The binder covers a largely helical surface of an HTH-type transcriptional regulator from the Terrabacteria group, where aromatic and methionine side chains lie among polar and charged ones.

Target: MLKIENRRAKAEEDVRLVVADDIGRLYARYGLALSVGRVFGLLLASNQALSLDEIAETLGISKSGASVAARDLERIGIVNRLGTPGSKRVLYEATDQMESTFTGTFARVNDALQAMHRAESRLGGGKAKKRMRQMVEVHEFWLRESNDMMERWRRRRQNK

Starting design, a three-helix minibinder: MEFFLLQAYDILYHVLFGNPNFSFEQKIQIIEEFRELVEDRFDNIDDDDLSDDEIEDLRRRARYFFEVFKDYFRKLHRNS

The predicted pose of the binder on its target:
Amino acid sequence: MLKIENRRAKAEEDVRLVVADDIGRLYARYGLALSVGRVFGLLLASNQALSLDEIAETLGISKSGASVAARDLERIGIVNRLGTPGSKRVLYEATDQMESTFTGTFARVNDALQAMHRAESRLGGGKAKKRMRQMVEVHEFWLRESNDMMERWRRRRQNK
Amino acid sequence: MEFFLLQAYDILYHVLFGNPNFSFEQKIQIIEEFRELVEDRFDNIDDDDLSDDEIEDLRRRARYFFEVFKDYFRKLHRNS
């Protein structure tokens, strides 16, 4: 029984490492810290909140590196820090409150979209109006697709 | 998977519209790299909560998302 549990834990760890590497590469490609992306990807793929020691061991990084990355993720609101009264053990998990995570971006896109709509309506025609309309359309598309992904995720979690 | 897509879309928006100026060629390459990363994630998906039909629907929508963004910058480049 214990041997089987260790093999399952190892297999889950390998899958989580794939996700951590994917998110890490995404973050690093665009100037964000690799370790921040790797820690976030690990927490996303984990069914349980993890301690800094578990994060560091799983990713093969220092505990101080895990701590910095986890705190950065907490600061931007996509990871929750869990404490227990009377316990020294602090755990981290990816947030399940997707709306609050992306609220700032949705608001900024919506504000930009409204400003572009006003500009488009003031333009009489021609190249400038066509270009403004194209900007409006791509921002409308981004917002629709992103909201739909959020709604699909909400429905899956509510039905579970 | 939906959360991974949403994260990718969010970062891509900020890179393309809120970060230092990239050339047209750089913007297209960035979109392609996100597309490739998303495709790799779909190829390695192990989420039993999604049916095969749901996975293929999400994959089609992600492909369309990246094509719409590439098309937008292509149109913008031709008109500049």
């Amino acid at each position: 029984m214990l041997k089987i549990e260790n093999r399952r834990a190892k297999a889950e760890e390998d899958v989580r490492l794939v996700v951590a590497d994917d998110i890490g590469r995404l973050y690093a490609r665009y100037g964000l810290a690799l370790s921040v992306g790797r820690v976030f990807g690990l927490l996303l793929a984990s069914n349980q909140a993890l301690s800094l020691d578990e994060i560091a061991e799983t990713l093969g990084i220092s505990k101080s590196g895990a701590s910095v990355a986890a705190r950065d993720l907490e600061r931007i609101g996509i990871v929750n820090r869990l404490g227990t009264p009377g316990s020294k053990r602090v755990l981290y998990e990816a947030t399940d409150q997707m709306e609050s995570t992306f609220t700032g971006t949705f608001a900024r896109v919506n504000d930009a979209l409204q400003a572009m709509h006003r500009a488009e309506s003031r333009l009489g025609g021609g190249k400038a109006k066509k270009r403004m309309r194209q900007m409006v359309e791509v921002h409308e598309f981004w917002l629709r697709e992103s909201n739909d992904m959020m709604e699909r995720w909400r429905r899956r979690r509510q039905n579970k | 998977m939906e959360f991974f897509l949403l994260q990718a879309y969010d970062i891509l928006y900020h890179v393309l519209f809120g970060n230092p100026n990239f050339s047209f060629e750089q913007k297209i390459q960035i979109i392609e790299e996100f597309r490739e990363l998303v495709e790799d994630r779909f190829d390695n998906i192990d989420d039993d909560d999604l049916s095969d039909d749901e996975i293929e629907d999400l994959r089609r929508r992600a492909r369309y998302f990246f094509e719409v963004f590439k098309d937008y910058f292509r149109k913008l480049h031709r008109n500049s």

All structures and outcomes are computed rather than measured, with each effect judged by comparing predicted interfaces. Each mutant is built on the reference, the best design so far. Changes are always in the binder, and target residues are marked as such.

## Mutant 1

Problem: What does Asp10His/Ile11Leu/Glu33Asn do to the starting design?

Solution: It ranks better and becomes the reference. In helix 1, His10 keeps aspartate's contact with target Phe102 and hydrogen bond to target Thr105, perhaps sparing the cost of burying a charge. Leu11 and Asn33 make less contact than their predecessors, and no change can be credited alone.

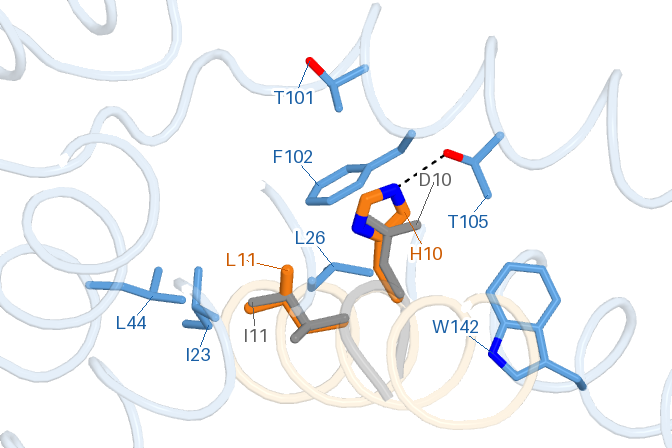
Asp10His/Ile11Leu near target Leu26, Phe102 and Thr105, with the old binder overlaid on the new pose (old side chains gray, new orange, target blue). Dashes in these pictures mark polar contacts in a single prediction; the text follows the consensus of the predictions, so the two can differ.

## Mutant 2

Problem: How does Leu11Ser/Leu37Val/Leu76Val compare?

Solution: The ranking hardly moves, so the reference stays. Positions 11 and 76 give up marginal contacts, while Val37 in helix 2 reaches target Leu26, Arg29 and Tyr30. Small gains and losses may cancel.

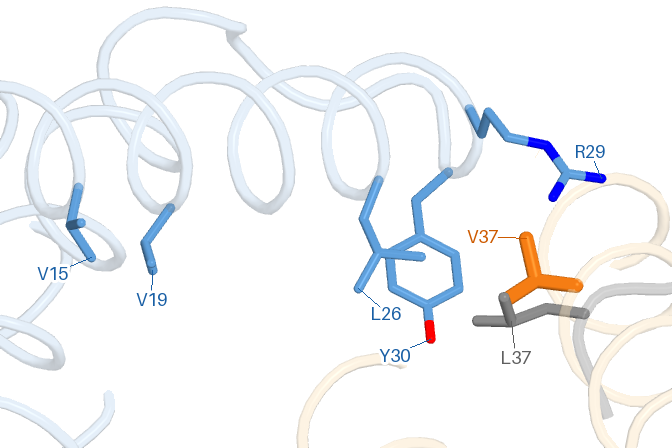
Leu37Val beside target Leu26, Arg29 and Tyr30.

## Mutant 3

Problem: What follows from Arg61Pro/Phe65Glu in helix 3?

Solution: It ranks far worse. In the reference, Arg61 forms salt bridges with target Glu145 and Asp148, and Phe65 lies against target Phe141 and Trp142. The mutant cannot be placed reliably, but proline may disrupt the helix, and glutamate probably suits this aromatic, acidic patch poorly.

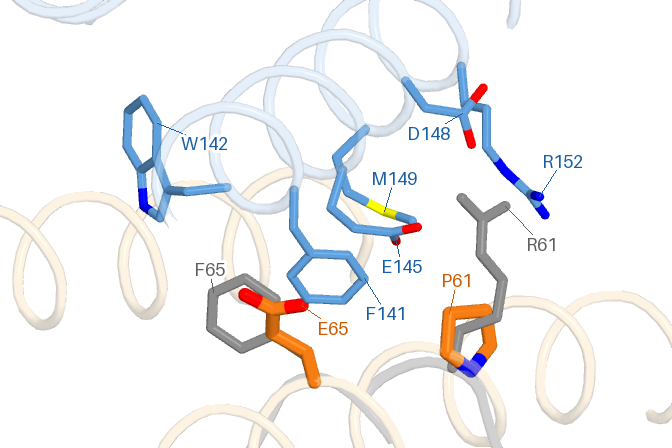
Arg61Pro/Phe65Glu overlaid on the earlier pose, near target Phe141, Trp142, Glu145 and Asp148.

## Mutant 4

Problem: Where does Asp40Gly/Arg61Trp/Phe65Leu rank?

Solution: It ranks lower. Trp61 trades the salt bridges for packing and a hydrogen bond to target Glu145. The smaller Leu65 loses target Trp142, suggesting that an aromatic ring fits better. Position 40 has no lasting contact either way.

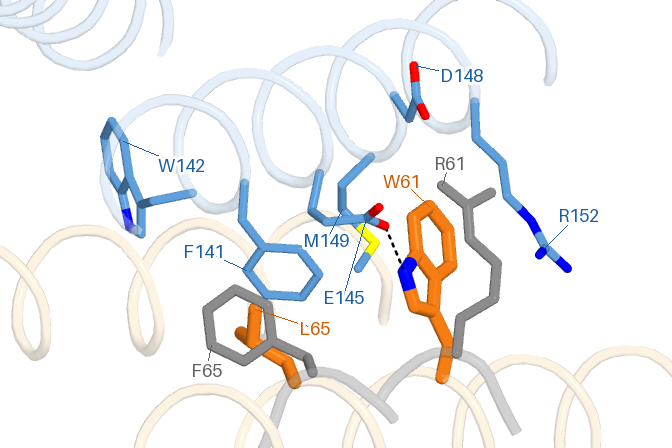
Arg61Trp/Phe65Leu with target Phe141, Trp142, Glu145 and Met149.

## Mutant 5

Problem: How does Leu6Phe/Arg61Glu/Leu76Glu fare?

Solution: Predicted affinity decreases sharply. Glu61 pairs with target Arg152 but faces the acidic target Glu145 and Asp148, a plausible source of repulsion. Binder Glu2 and Asp57 also lose their bridges to that arginine. Phe6 adds target Met98 to its contacts, while Glu76 makes no steady contact.

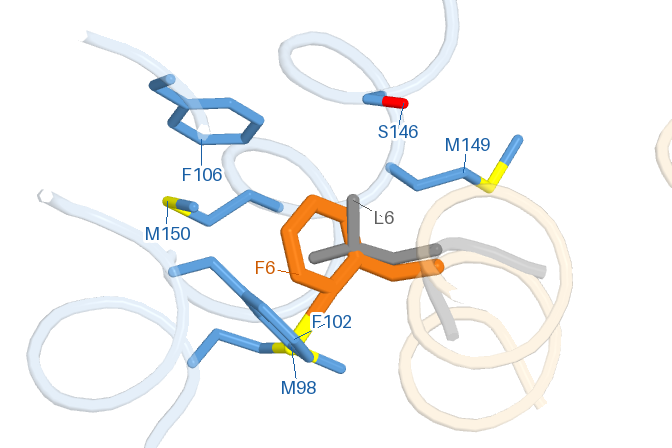
Leu6Phe among target Met98, Phe102, Phe106 and Met150.

## Mutant 6

Problem: What is the effect of Leu11Phe/Leu58Glu?

Solution: The pair comes out behind in the prediction. Phe11 reaches target Ile76 and Ile78. In helix 3, Glu58 exchanges leucine's packing against target Met149 for salt bridges to target Arg152 and Arg156, while binder Glu2 and Asp57 lose theirs to the former. Reshuffled ion pairs may not repay the lost nonpolar contact.

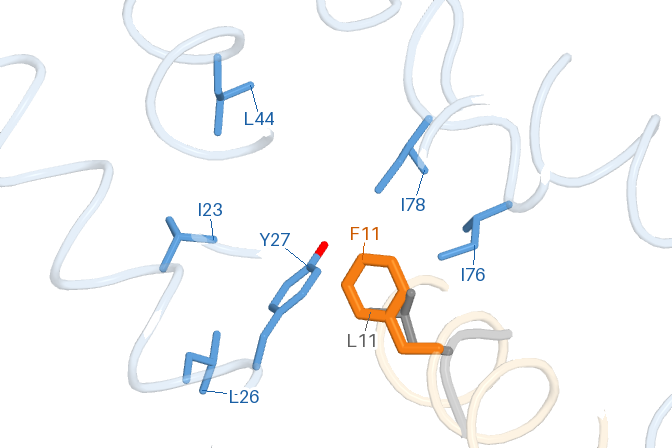
Leu11Phe near target Tyr27, Ile76 and Ile78.

## Mutant 7

Problem: What happens with Asn19Gly/Val68Gly?

Solution: It ranks higher, and both glycines are carried forward. Gly19, in a loop, only grazes target Arg75, and Gly68 in helix 3 loses most of valine's contact with target Phe141. These local contacts do not explain the gain. The binder may settle differently, since its Leu6 now meets target Trp153 and its His10 meets target Thr101.

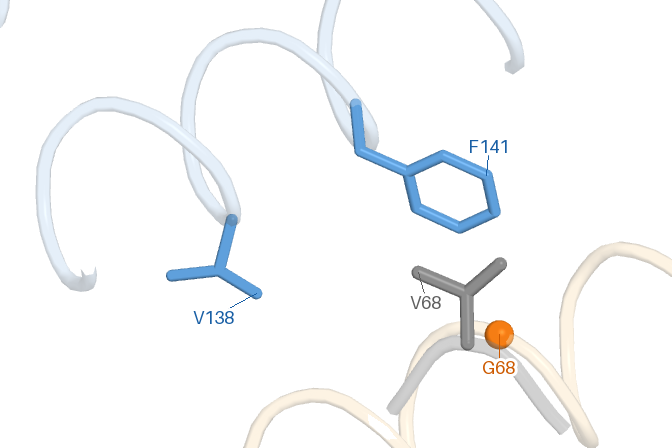
Val68Gly opposite target Val138 and Phe141.

## Mutant 8

Problem: How does Phe34His/Lys75Glu compare?

Solution: Predicted affinity increases, making this the reference. His34 in helix 2 still rests against target Tyr30 and adds a hydrogen bond to its backbone, which a phenylalanine ring cannot offer. Glu75 in helix 3 loses lysine's salt bridge to target Glu137. The new bond may explain the gain, though neither change is tested alone.

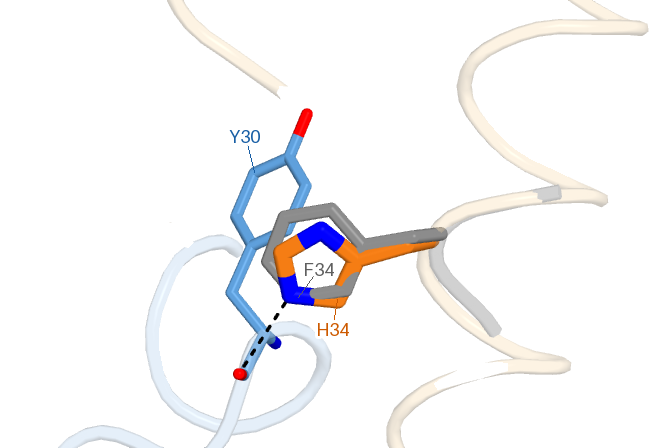
Phe34His beside target Tyr30.

## Mutant 9

Problem: What does Phe3Met/Leu6His/Leu11Phe do in helix 1?

Solution: It is predicted to destabilize the complex greatly. His6 puts a polar ring among target Phe102, Met149 and Met150, where leucine is probably easier to bury. Met3 loses target Met98 and Phe11 loses target Leu32, so the cost may be shared.

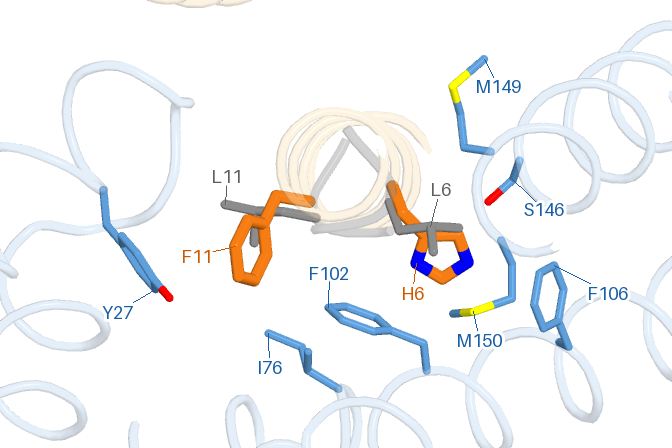
Leu6His/Leu11Phe with target Tyr27, Phe102, Met149 and Met150.

## Mutant 10

Problem: Where does His10Arg/Phe17Ser rank?

Solution: It ranks far lower. Arg10 bonds to target Thr101 but lacks histidine's hydrogen bonds to target Thr105 and the backbone of target Ile76. Further along helix 1, Ser17 seems too small to replace phenylalanine against target Met135, Val138 and His139.

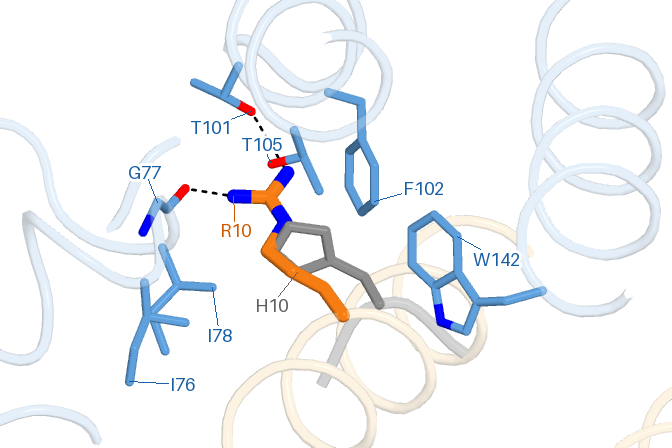
His10Arg near target Ile76, Thr101 and Thr105.

## Mutant 11

Problem: What follows from Tyr13Arg/Phe69Tyr?

Solution: This mutant comes out far behind in the prediction. Arg13 in helix 1 still touches target Val109 and Trp142 but loses tyrosine's packing and hydrogen bond with target His139. Tyr69 in helix 3 keeps phenylalanine's partners, which points toward position 13, although burying the added hydroxyl could also be costly.

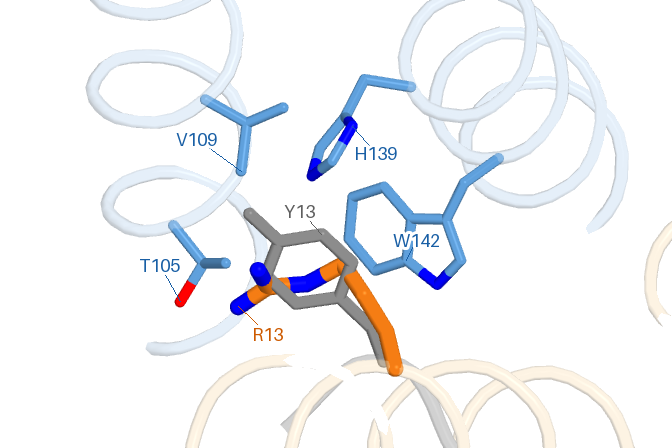
Tyr13Arg among target Val109, His139 and Trp142.

## Mutant 12

Problem: How does Leu37Gln/Glu54Asp/Asn79Tyr fare?

Solution: Predicted affinity is about the same, and the changes are not kept. Gln37 retains contact with target Leu26 and Tyr30, and position 54 loses only a glancing contact. Near the binder's end, Tyr79 adds packing against target Lys130, Arg131 and Gln134. Binder Tyr13 loses its hydrogen bond here too, so that bond alone seems dispensable.

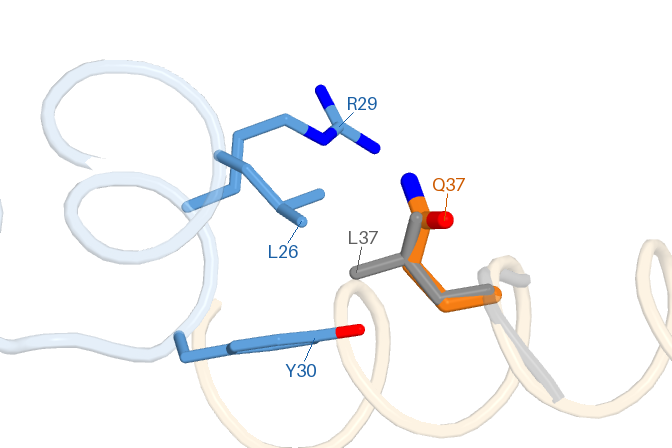
Leu37Gln beside target Leu26, Arg29 and Tyr30.

## Mutant 13

Problem: What is the effect of Glu2Tyr/Leu6Ile/Leu37Lys?

Solution: The trio ranks much worse. Tyr2 preserves glutamate's packing but forfeits its salt bridge to target Arg156. Ile6, branched closer to the backbone than leucine, loses target Phe102, and Lys37 brings positive charge near target Arg29. Each could contribute.

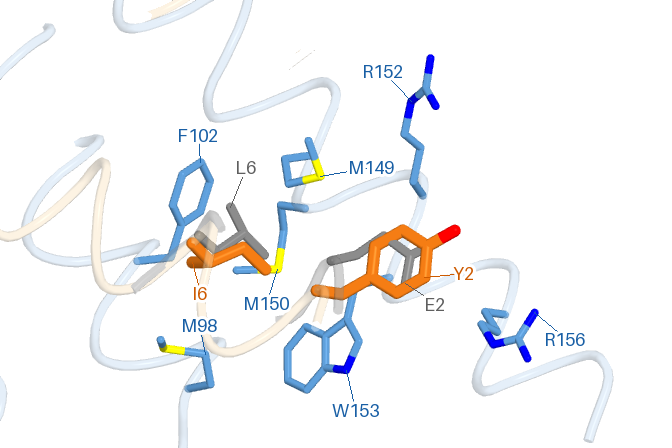
Glu2Tyr/Leu6Ile with target Phe102, Trp153 and Arg156.

## Mutant 14

Problem: What happens with Arg61His/Asn79Asp?

Solution: It ranks about level with the reference, which stays. His61 replaces the salt bridges to target Glu145 and Asp148 with hydrogen bonds, suggesting that a polar partner for both acids can suffice. Asp79 gains a salt bridge to target Lys130, which could mask a loss.

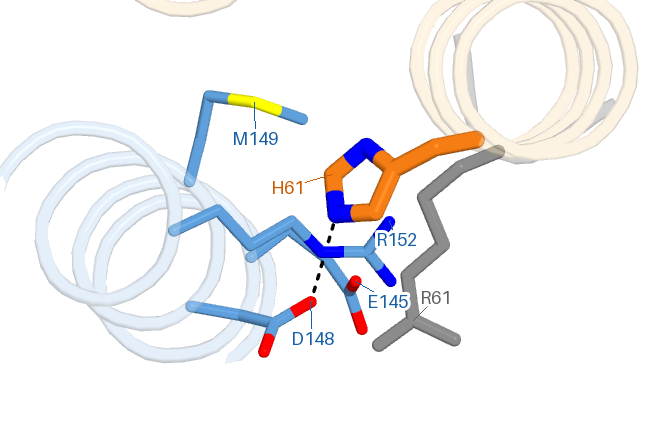
Arg61His near target Glu145, Asp148 and Met149.

## Mutant 15

Problem: How does Leu50Ile/Tyr64Leu compare?

Solution: The prediction is essentially unchanged, and neither change is adopted. In a loop, Ile50 meets target Arg156 just as leucine does. Leu64 in helix 3 gives up most of tyrosine's contact with target Phe141 and Glu145, so that packing appears secondary.

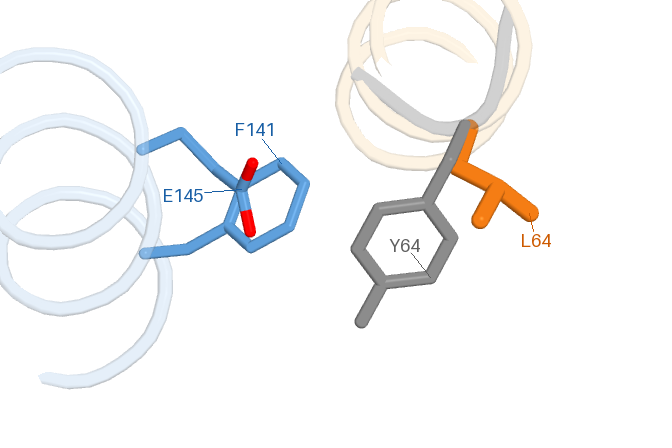
Tyr64Leu opposite target Phe141 and Glu145.

## Mutant 16

Problem: Where does Phe17Ile/Glu54Asp/Leu58Lys rank?

Solution: It ranks much lower. Ile17, although hydrophobic, loses target Met135, Val138 and His139, while Lys58 loses target Met149 and Arg152. These are likelier causes than Glu54Asp, which also appears in the neutral mutant 12.

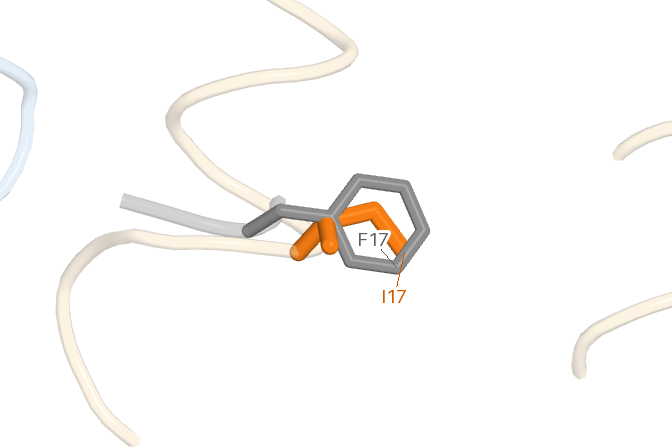
Phe17Ile with the old binder overlaid on the new pose and no target residue near enough to draw.

## Mutant 17

Problem: What does His14Asp/Asp49Asn do?

Solution: Predicted affinity decreases steeply. Asp14 in helix 1 gains a salt bridge to target Arg108 but loses histidine's contact with target Ile76 and hydrogen bond to target Thr105. Binder His10 also lets go of that isoleucine, suggesting that the histidines act together. In the loop, Asn49 swaps a salt bridge to target Lys160 for a backbone hydrogen bond with target Arg156, which may also matter.

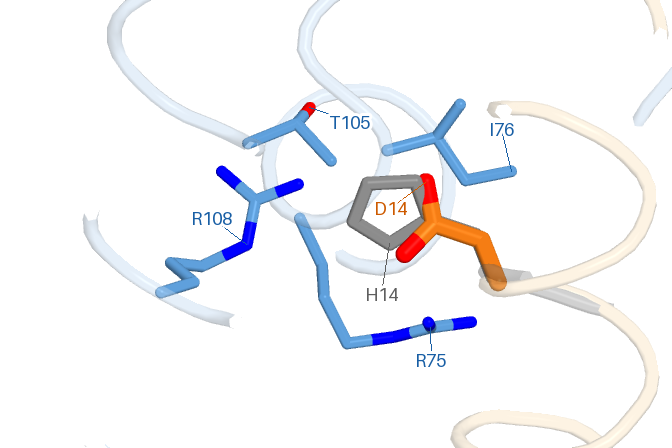
His14Asp among target Ile76, Thr105 and Arg108.

## What the target wants

Mutant 8 is the best design and ranks far better than the start. It carries Asp10His/Ile11Leu/Asn19Gly/Glu33Asn/Phe34His/Val68Gly/Lys75Glu.

Final design: MEFFLLQAYHLLYHVLFGGPNFSFEQKIQIIENHRELVEDRFDNIDDDDLSDDEIEDLRRRARYFFEGFKDYFRELHRNS

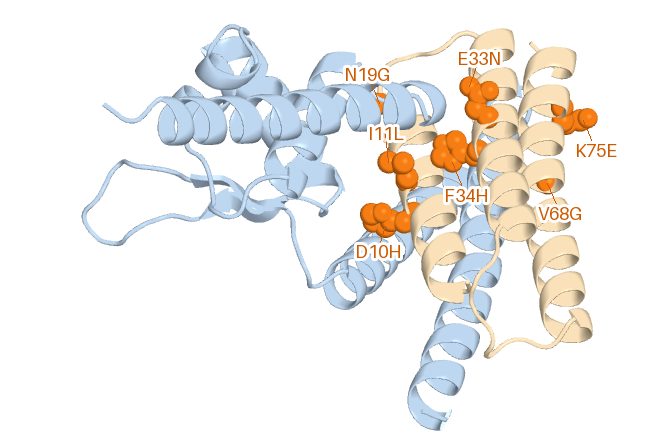
The final complex, with the target pale blue, the binder pale orange and side chains that differ from the start as orange spheres.

Because changes come in groups, preferences at single positions are inferences. In helix 1, the predictions favor nonpolar Phe3 and Leu6 against target Phe102, histidines at 10 and 14 bonding to target Thr105, and aromatic Tyr13 and Phe17 around target His139. In helix 2, they favor a ring that can hydrogen-bond, His34, at target Tyr30. In helix 3, they favor Leu58 on target Met149, aromatic Phe65 on target Trp142, and arginine or histidine at 61 facing the target's acids.

Binder positions 50, 54, 64 and 79 appear tolerant, and 68 needs no side chain. The predictions disfavor polar or charged residues at the hydrophobic anchors, loss of the ring at 17, and like charges facing each other. A new salt bridge does not reliably make up for lost packing.